The surface that the binder covers on its target, a bacterial HIT domain-containing protein, is built from a short N-terminal helix, neighbouring strands and several loops. Aromatic and aliphatic side chains form a hydrophobic patch there, bordered by aspartates, arginines and loop backbone available for hydrogen bonding. The binder is a nanobody (VHH), and both chains are numbered sequentially rather than by an antibody scheme.

Target sequence: MNDCPFCWIAAGHLSAHHVLQDEHTLAFLDIRPATPGHTLVIPRTHARDLWDITQERHGQVAAMVHRVAALLKAALAPEGLNVRHNTGRAAGQDVPHYHVHVVPRRTGDGLRPGWTPPPAPPQELEQVLARITQAR

Starting nanobody sequence: EVQLVESGGGLVQPGRSLTLSCAASGSISDADIMGWYRQAPGKQRELVAAILISGTYYADSVKGRFTISRDNAKNSIYLQMNSLRPEDTALYYCARREGYSMMPIYWGQGTQVTVSS

In silico complex, binder last:
Amino acid sequence: MNDCPFCWIAAGHLSAHHVLQDEHTLAFLDIRPATPGHTLVIPRTHARDLWDITQERHGQVAAMVHRVAALLKAALAPEGLNVRHNTGRAAGQDVPHYHVHVVPRRTGDGLRPGWTPPPAPPQELEQVLARITQAR
Amino acid sequence: EVQLVESGGGLVQPGRSLTLSCAASGSISDADIMGWYRQAPGKQRELVAAILISGTYYADSVKGRFTISRDNAKNSIYLQMNSLRPEDTALYYCARREGYSMMPIYWGQGTQVTVSS
């Protein structure tokens, strides 16, 4: 996709602050980091989202996420990490190239979820599970 | 509310040059990706060139002929278009993206470039 900034990075048209890379994946700092060390992990080959990426390439990204997590722990000593991917506009996906956020966390860093959802009734859970099971 | 204002379009002969300008009404971050798109009649809008502090991208059809540049002091970007061809005729739009985000893309209203004898 010639309009994708992550494809531009993978092709060398834009430089990035590379954290790690291998034959199939890149890991580089987000230029608008939520916290210091906020890292993006992408496949080199374009895939739009979780529904588009192949199982094999998804696994390669997951392996790089694990390596990045270990490196960030050693380098920055965060108290925790968020690992997040968003598929689709409704989930907040803003670059149509599969990417995983690895975000170092500390107490008081100002990034808190804005809601605490109530428990669902058992009947609601049973209905949803039945619909999911029917699609298997 | 970010507004982008393009200027510098016009009618030119093949082989000549034009410089397009785009001024932003709000502050443009070094982390923003700025770009030029174009749309010829009956065609989809296509990316022409993009610039971030860390590099540039050019569509294959314009590489070597067009140069995108940025003047942070003036909150502006430019497209130098050399060796213009009739197929470069289009409405040219300035575009702004916040960081890597493509949601949303902020668009100008466009400036017409016509390359014709």
């Amino acid at each position: 996709m010639n309009d994708c900034p992550f494809c531009w990075i993978a092709a060398g048209h834009l430089s990035a602050h590379h954290v790690l890379q291998d034959e199939h994946t890149l890991a580089f700092l987000d230029i608008r980091p939520a916290t210091p060390g906020h890292t993006l992990v992408i496949p080199r080959t374009h895939a739009r989202d979780l529904w588009d990426i192949t199982q094999e390439r998804h696994g390669q990204v997951a392996a790089m996420v694990h390596r990045v997590a270990a490196l960030l722990k050693a380098a920055l000593a965060p108290e925790g990490l968020n690992v997040r991917h968003n598929t689709g506009r409704a989930a907040g996906q803003d670059v149509p190239h599969y990417h995983v956020h690895v975000v170092p966390r500390r107490t008081g860093d100002g990034l808190r979820p804005g809601w605490t959802p109530p428990p669902a009734p058992p009947q609601e859970l049973e209905q949803v599970l039945a619909r999911i099971t029917q699609a298997r | 509310e970010v507004q982008l204002v393009e200027s510098g379009g016009g009618l030119v002969q093949p082989g000549r040059s034009l410089t397009l300008s785009c001024a932003a009404s709000g502050s443009i971050s070094d982390a923003d990706i700025m770009g030029w798109y174009r749309q010829a009649p009956g065609k989809q809008r296509e990316l022409v060139a993009a610039i971030l502090i860390s590099g540039t991208y050019y569509a294959d059809s314009v590489k070597g002929r067009f140069t995108i540049s940025r003047d942070n002091a003036k909150n502006s970007i430019y497209l130098q278009m050399n060796s213009l061809r009739p197929e470069d005729t289009a409405l040219y739009y300035c575009a702004r993206r916040e960081g890597y985000s493509m949601m949303p893309i902020y668009w100008g209203q466009g400036t017409q470039v016509t390359v014709s004898s």

All structures and effects on binding are computational predictions, not measurements.

In the starting complex, Tyr100 of the binder's CDR3 lies on the hydrophobic patch, which comprises target Pro5, Phe6, Ile9, Phe28, Ile31 and Leu40. Binder Ser101, Met102 and Met103 gather around target Asp94, while binder Tyr37 and Arg97 engage target Asp3. CDR2 covers target Trp8 and the loop from His13 to Ser15. Each mutant is made from the parent, meaning the best nanobody up to that point.

The combination of A31F, Y57F, S101Y and M103Q is likely to be highly detrimental to binding relative to the parent. Binder Ala31 originally touches target Ile31, binder Tyr57 rests on target Trp8 and His13, binder Ser101 hydrogen-bonds to target Asp94, and binder Met103 lies against target Arg89 and Asp94. The mutant cannot be placed reliably on the target. Two small residues become aromatic, which may crowd the interface, but no single mutation can be blamed.

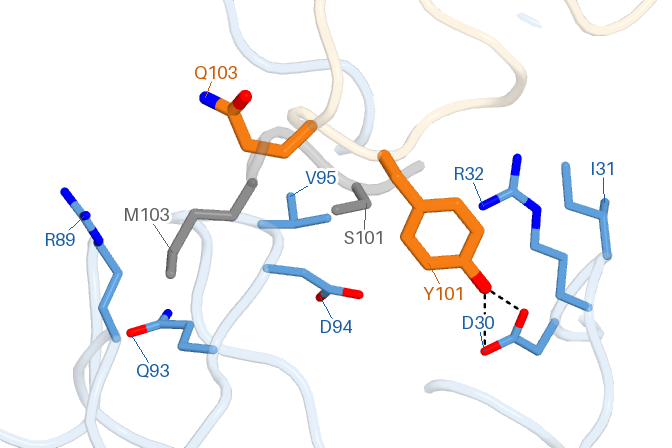
S101Y and M103Q are shown near target Arg89, Gln93 and Asp94, with old side chains in gray, new ones in orange and target residues in blue. Dashes in these pictures mark polar contacts in a single prediction; some don't hold up in repeat predictions, and the text doesn't count them.

G55S with Y57P is expected to weaken binding greatly. In the parent's CDR2, Gly55 only grazes target His13 and Leu14, whereas the Tyr57 ring covers target Trp8 and His13. Proline removes that ring, and both mutations restrict the backbone, so the loop may change shape. No dependable model of the complex is available to check this.

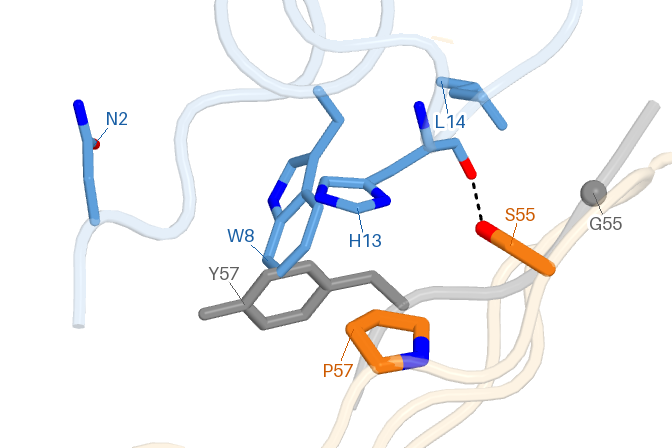
Y57P and G55S are shown with target Trp8, His13 and Leu14.

In predicted binding, the A31S/S54D mutant falls far short of the parent. Binder Ser54 originally hydrogen-bonds to target Ser15 through both backbone and side chain, and binder Ala31 meets target Ile31. Adding charge at one site and polarity at the other could disturb these contacts, although the mutant's binding mode is too uncertain to establish a cause.

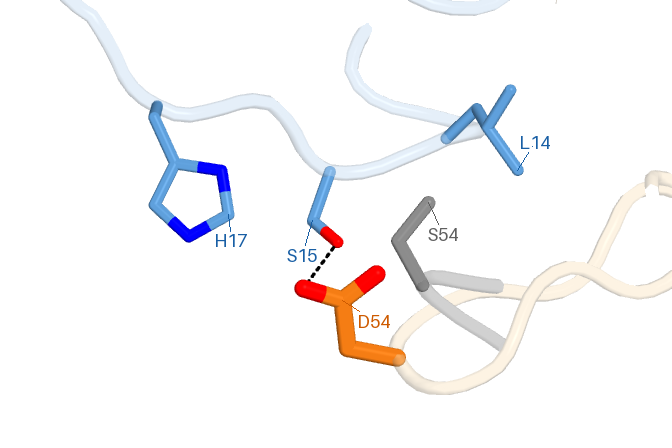
S54D is shown beside target Leu14, Ser15 and His17.

G55A together with Y100K is likely to be very harmful to binding, and no credible complex emerges. Alanine adds only a methyl group near target His13 and Leu14. Lysine, however, replaces the ring that covers the hydrophobic patch with a flexible, charged chain. The cost of burying that charge is a plausible explanation, though it is not tested alone.

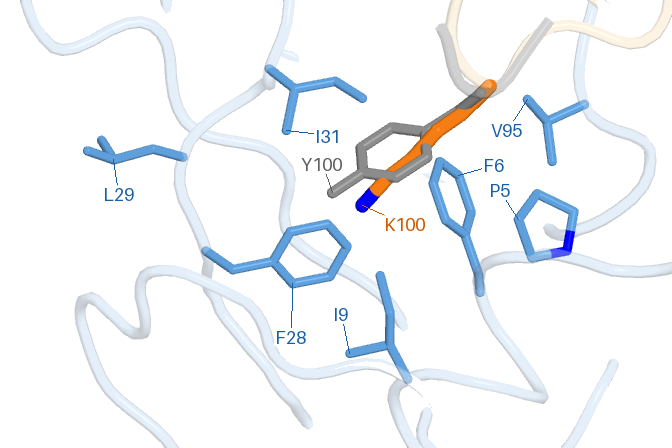
Y100K is overlaid on the parent's pose among target Pro5, Phe6, Ile9, Phe28 and Ile31.

A31S with M103Y is expected to improve binding, and this mutant becomes the parent. Binder Ser31 still touches target Ile31, and binder Tyr103 takes over the methionine's contacts with target Arg89 and Asp94. A flat ring with a polar tip may suit these charged neighbours better, though the two mutations are not separated. The gain comes despite loss of the hydrogen bond from binder Ser101 to target Asp94 and of the contact between binder Ile33 and target Trp8.

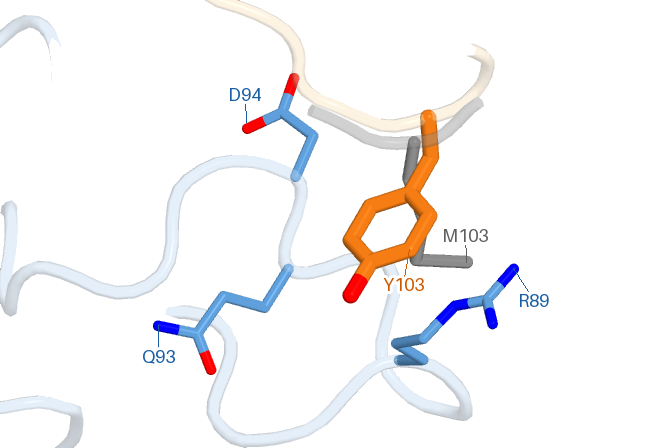
M103Y is shown against target Arg89, Gln93 and Asp94.

The mutant carrying I53L, S54D, Y57P and P104K outperforms the parent in predicted binding, and all four mutations are carried forward. Binder Asp54 gives up the serine's hydrogen bonds to target Ser15, and binder Leu53 comes just within reach of target Ser15 and His17. Binder Pro57 keeps the contacts with target Trp8 and His13 and adds Met1, while position 104 makes no lasting contact before or after.

Elsewhere, binder Thr56 gains a backbone hydrogen bond with target His13, and binder Ile33 meets target Pro5. Binder Arg97 loses its bond to the backbone of target Asp3, and binder Ser101 its packing on target Asp94. A resettled CDR2 may account for the net gain. S54D and Y57P each appeared in a much poorer mutant earlier, which suggests that the accompanying residues matter.

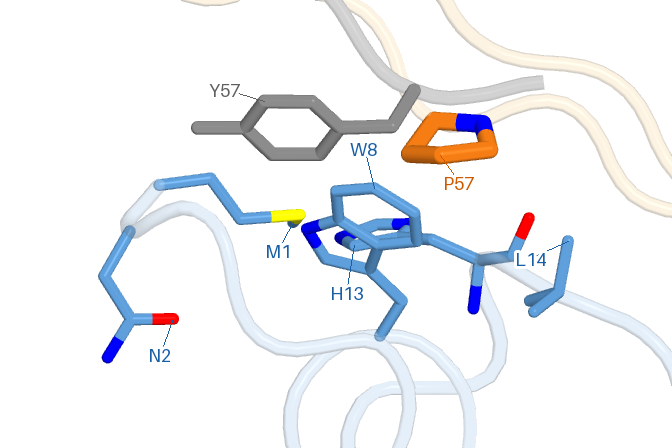
Y57P is shown with target Met1, Trp8, His13 and Leu14.

Combining A50S, R97P, Y100D and Y103F is likely to be severely detrimental to binding. The mutant has no well-defined placement, so only the former contacts are informative. Proline cannot keep the salt bridge from binder Arg97 to target Asp3, and aspartate offers the hydrophobic patch a charge in place of a ring. These changes look more disruptive than adding a hydroxyl beside target Trp8 or removing one near target Arg89 and Asp94.

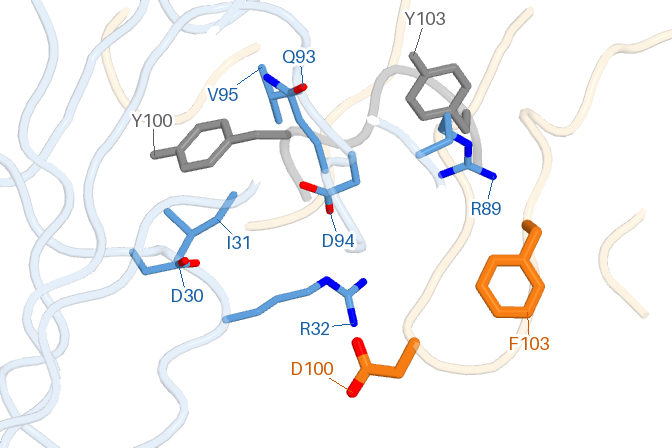
Y100D and Y103F are overlaid on the parent's pose near target Ile31, Arg32, Arg89 and Asp94.

G55Q with K104D is expected to weaken binding. Binder Gln55 packs against target Leu14 and Ser15, which glycine only brushed, and its backbone hydrogen-bonds to Ser15. Although some packing is also gained elsewhere, the bond between binder Thr56 and target His13 disappears, as do the CDR1 contacts with target Ile31 and Pro5. Position 104 still has no stable partner, so the contacts do not reveal what its charge reversal contributes.

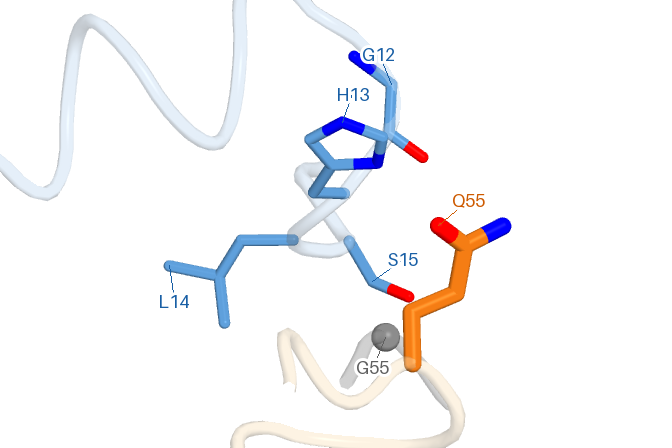
G55Q is shown along target Gly12, His13, Leu14 and Ser15.

The I33L/G55S mutant surpasses the parent in modelled binding and takes its place. Binder Leu33 retains target Pro5 and also reaches Leu14. Binder Ser55 turns a glancing approach into packing on target Leu14 and Ser15, with a hydrogen bond to the Ser15 backbone, and binder Leu53 settles onto target Ser15, Ala16 and His17. This closer fit along the loop appears to outweigh losing the contact of binder Ser31 with target Ile31 and those of binder Thr56 and Pro57 with target His13. G55S and Y57P, so unfavourable as a pair in the starting sequence, now coexist.

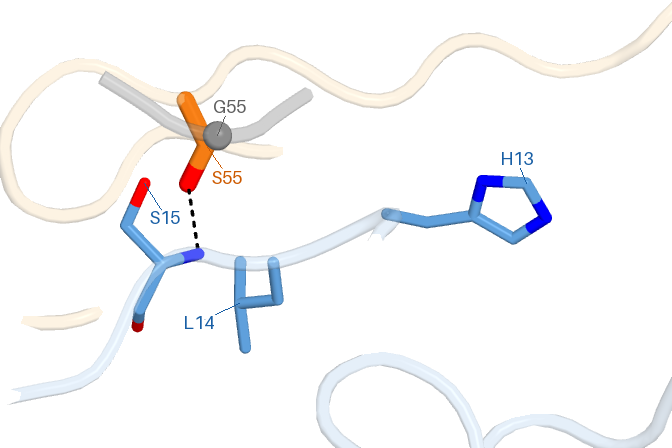
G55S is shown next to target His13, Leu14 and Ser15.

L53Y, G99R, Y100I and Y103S together are likely to impair binding severely, and the mutant finds no convincing position on the target. It loses the rings that cover the hydrophobic patch and target Arg89, Asp94 and Pro96. It also enlarges the side chain that fitted target Ser15 to His17, and puts an arginine where binder Gly99 skirted target Ile31 and Arg32. Lost packing, crowding and charge repulsion could all contribute.

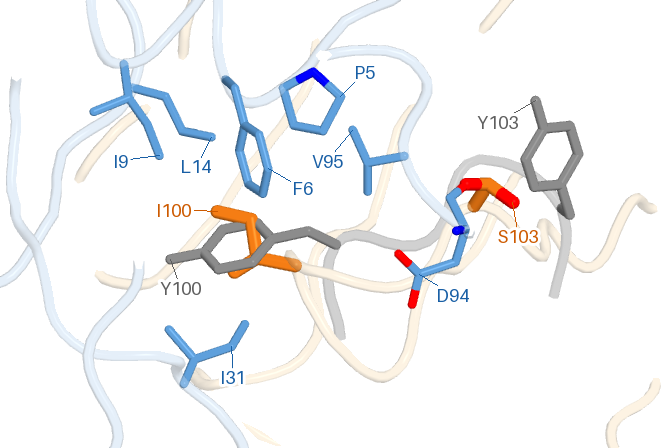
Y100I and Y103S are shown with target Pro5, Phe6, Ile9, Ile31 and Asp94.

S101D with Y103T is expected to reduce binding sharply. Binder Asp101 touches target Asp94, as the parent's serine does, but brings two negative charges close together. Binder Thr103 keeps target Arg89 and Asp94 without reaching Pro96, and binder Leu33 loses target Pro5 and Leu14. Repulsion and a smaller packing surface are both reasonable explanations.

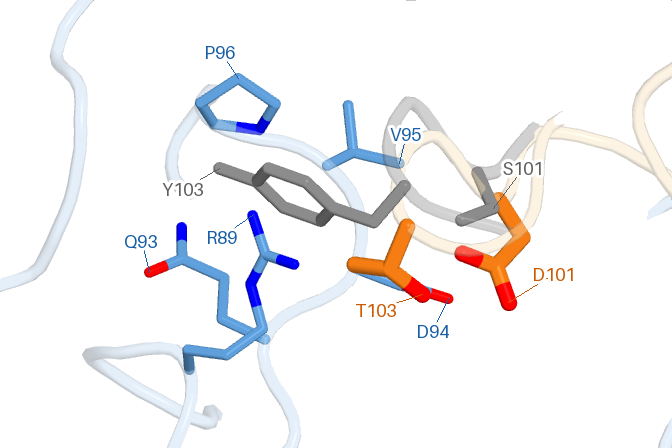
Y103T and S101D are shown near target Arg89, Asp94 and Pro96.

The mutant with L33F, L53W, D54L and G99D underperforms the parent by a wide margin in computed binding. Binder Phe33 adds target Trp8 to the leucine's contacts, but binder Trp53 and Leu54 disengage, forfeiting packing on target Ser15 to His17 and the hydrogen bond that the parent's Asp54 makes to Ser15. Binder Asp99 rests on target Arg32 yet also approaches target Asp94. The looser CDR2 and the adjacent negative charges probably outweigh the additions.

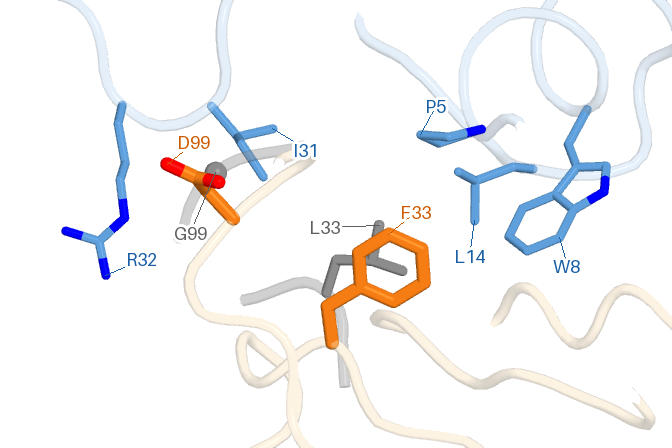
L33F and G99D are shown with target Pro5, Trp8, Leu14, Ile31 and Arg32.

L33V with S101L is likely to be strongly unfavourable for binding. The shorter binder Val33 loses target Pro5 and Leu14 and only skims Trp8, while binder Leu101 sets a nonpolar side chain against charged target Asp94. Binder Leu53 also leaves the target loop. A new salt bridge between binder Asp32 and target Arg32 apparently does not compensate.

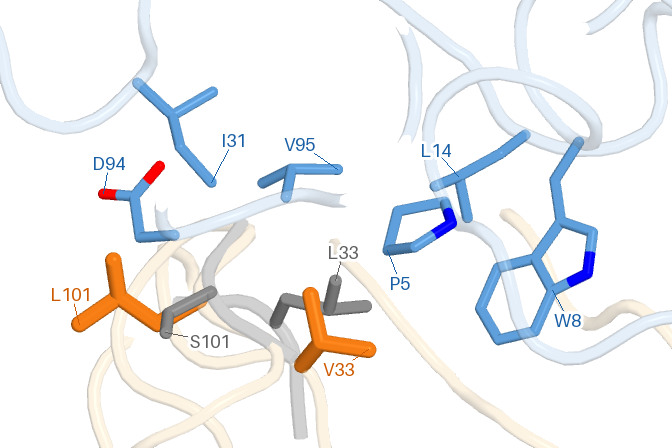
L33V and S101L are shown with target Pro5, Trp8, Leu14 and Asp94.

S55N with Y103N is expected to weaken binding substantially. Binder Asn55 stays on target Leu14 and Ser15 and reaches the backbone of Gly12, although binder Asp54 loses its bond to target Ser15. Binder Asn103 trades the tyrosine's packing on target Arg89, Asp94 and Pro96 for a hydrogen bond to the Gln93 backbone. That polar contact seems a poor substitute for the ring's broad surface.

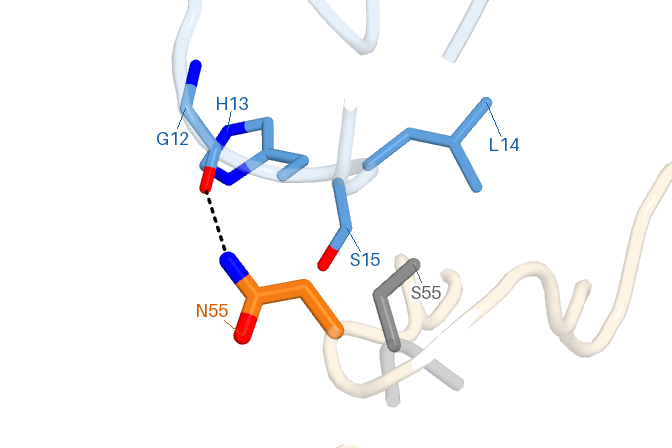
S55N is shown beside target Gly12, His13, Leu14 and Ser15.

Predicted binding of the L33I/S55T mutant falls below that of the parent. Binder Thr55 preserves the serine's contacts and adds a hydrogen bond to target Ser15. However, binder Ile33 scarcely reaches target Pro5 and Leu14, and binder Leu53 loses target Ala16 and His17. Binder Arg96 also nears the like-charged target Arg32. Both new side chains branch next to the backbone, which may alter the fit despite their conserved chemistry.

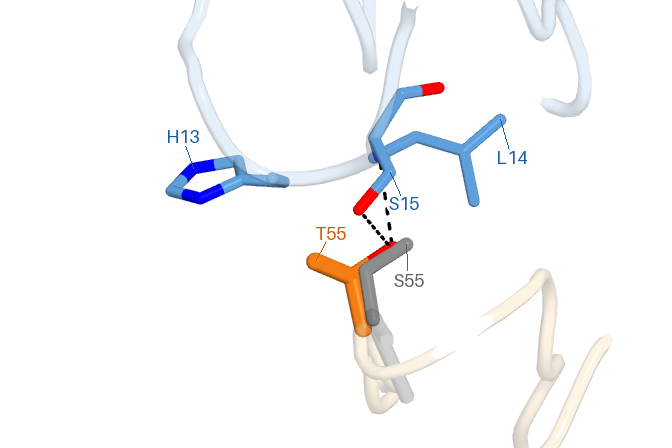
S55T is shown against target His13, Leu14 and Ser15.

L33I with D54G is likely to be detrimental to binding. Binder Ile33 again makes only marginal contact, here with target Pro5, Trp8 and Leu14. Binder Gly54 lacks the aspartate's hydrogen bond to target Ser15, and its neighbour Leu53 lifts off target Ser15 to His17, perhaps because the loop is more flexible. Both returns to isoleucine point toward leucine at position 33, though neither isolates it.

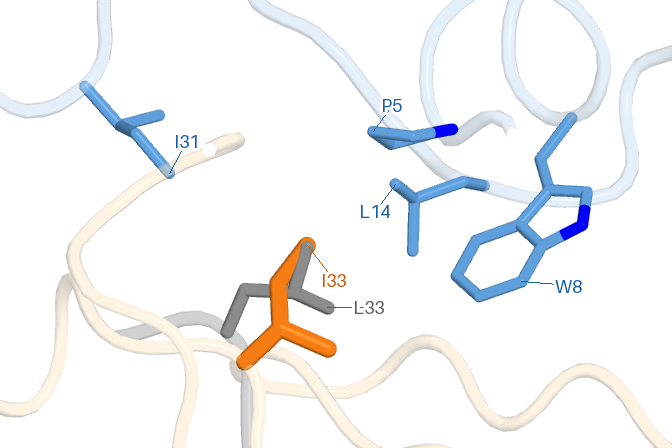
L33I is shown among target Pro5, Trp8, Leu14 and Ile31.

The set A50M, S55K, Y100W and Y103M is expected to weaken binding. Binder Met50 remains on target Trp8, and binder Trp100 covers most of the hydrophobic patch, losing target Leu40 but hydrogen-bonding to Asp30. Binder Lys55 lies along target His13 to Ser15 without the serine's hydrogen bond, and binder Met103 retains only target Asp94. Binder Leu33 also loses its packing. The patch thus seems able to hold a larger ring, and the decline may reflect several scattered losses.

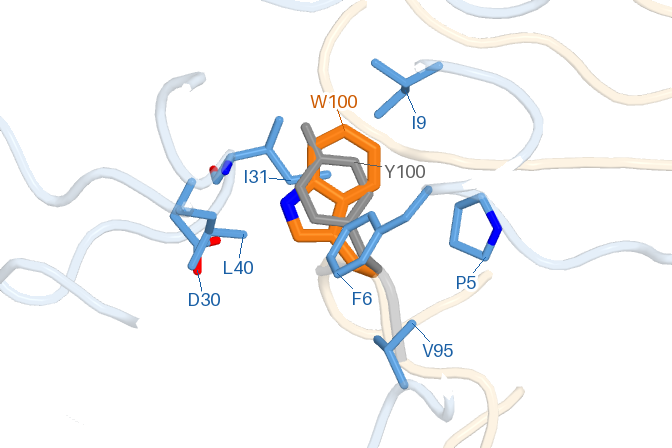
Y100W is shown with target Pro5, Phe6, Ile9, Asp30, Ile31 and Leu40.

The best design overall is the parent established by I33L and G55S. It carries A31S, I33L, I53L, S54D, G55S, Y57P, M103Y and P104K, is predicted to bind far better than the starting nanobody, and has a confidently modelled interface.

Final nanobody sequence: EVQLVESGGGLVQPGRSLTLSCAASGSISDSDLMGWYRQAPGKQRELVAAILLDSTPYADSVKGRFTISRDNAKNSIYLQMNSLRPEDTALYYCARREGYSMYKIYWGQGTQVTVSS

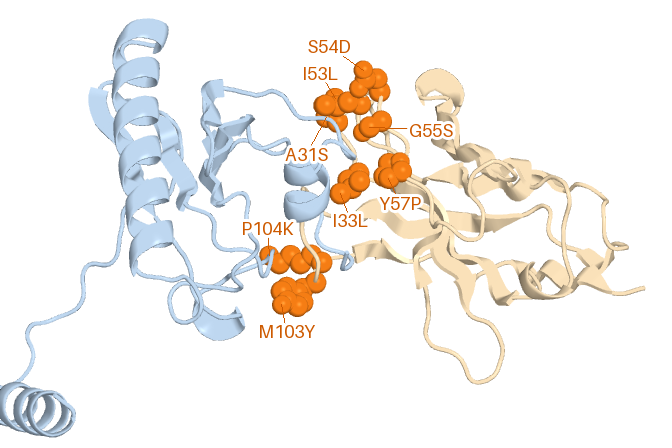
The whole final complex is shown with the target in pale blue, the binder in pale orange and the side chains that differ from the start as orange spheres.

On this target, the predictions favour a CDR3 with two tyrosines: Tyr100 on the hydrophobic patch and Tyr103 across target Arg89, Asp94 and Pro96. Between them, a small, neutral Ser101 suits target Asp94, and binder Met102 pairs with that residue's backbone while packing on target Asp3 to Pro5 and Pro96. Complementary groups meet the charged border, with binder Tyr37 and Arg97 at target Asp3 and binder Glu98 at target Arg32.

Along target Trp8 and the loop from Leu14 to His17, the predictions favour moderately sized side chains. Binder Leu47 and Ala50 cover the tryptophan, binder Leu33, Leu52, Leu53 and Pro57 supply nonpolar packing on the loop, and binder Asp54 and Ser55 hydrogen-bond to target Ser15.

The changes to avoid in the binder, by the same predictions, are charged or non-aromatic residues at 100, small polar residues at 103, acidic or bulky residues at 101, charge at 99, and larger replacements at 53 and 55. Extra hydrogen bonds often fail to offset lost packing. Because every mutant combines mutations, these preferences are inferences, and they are best applied in context, particularly in CDR2, where the same substitutions fare differently in different backgrounds.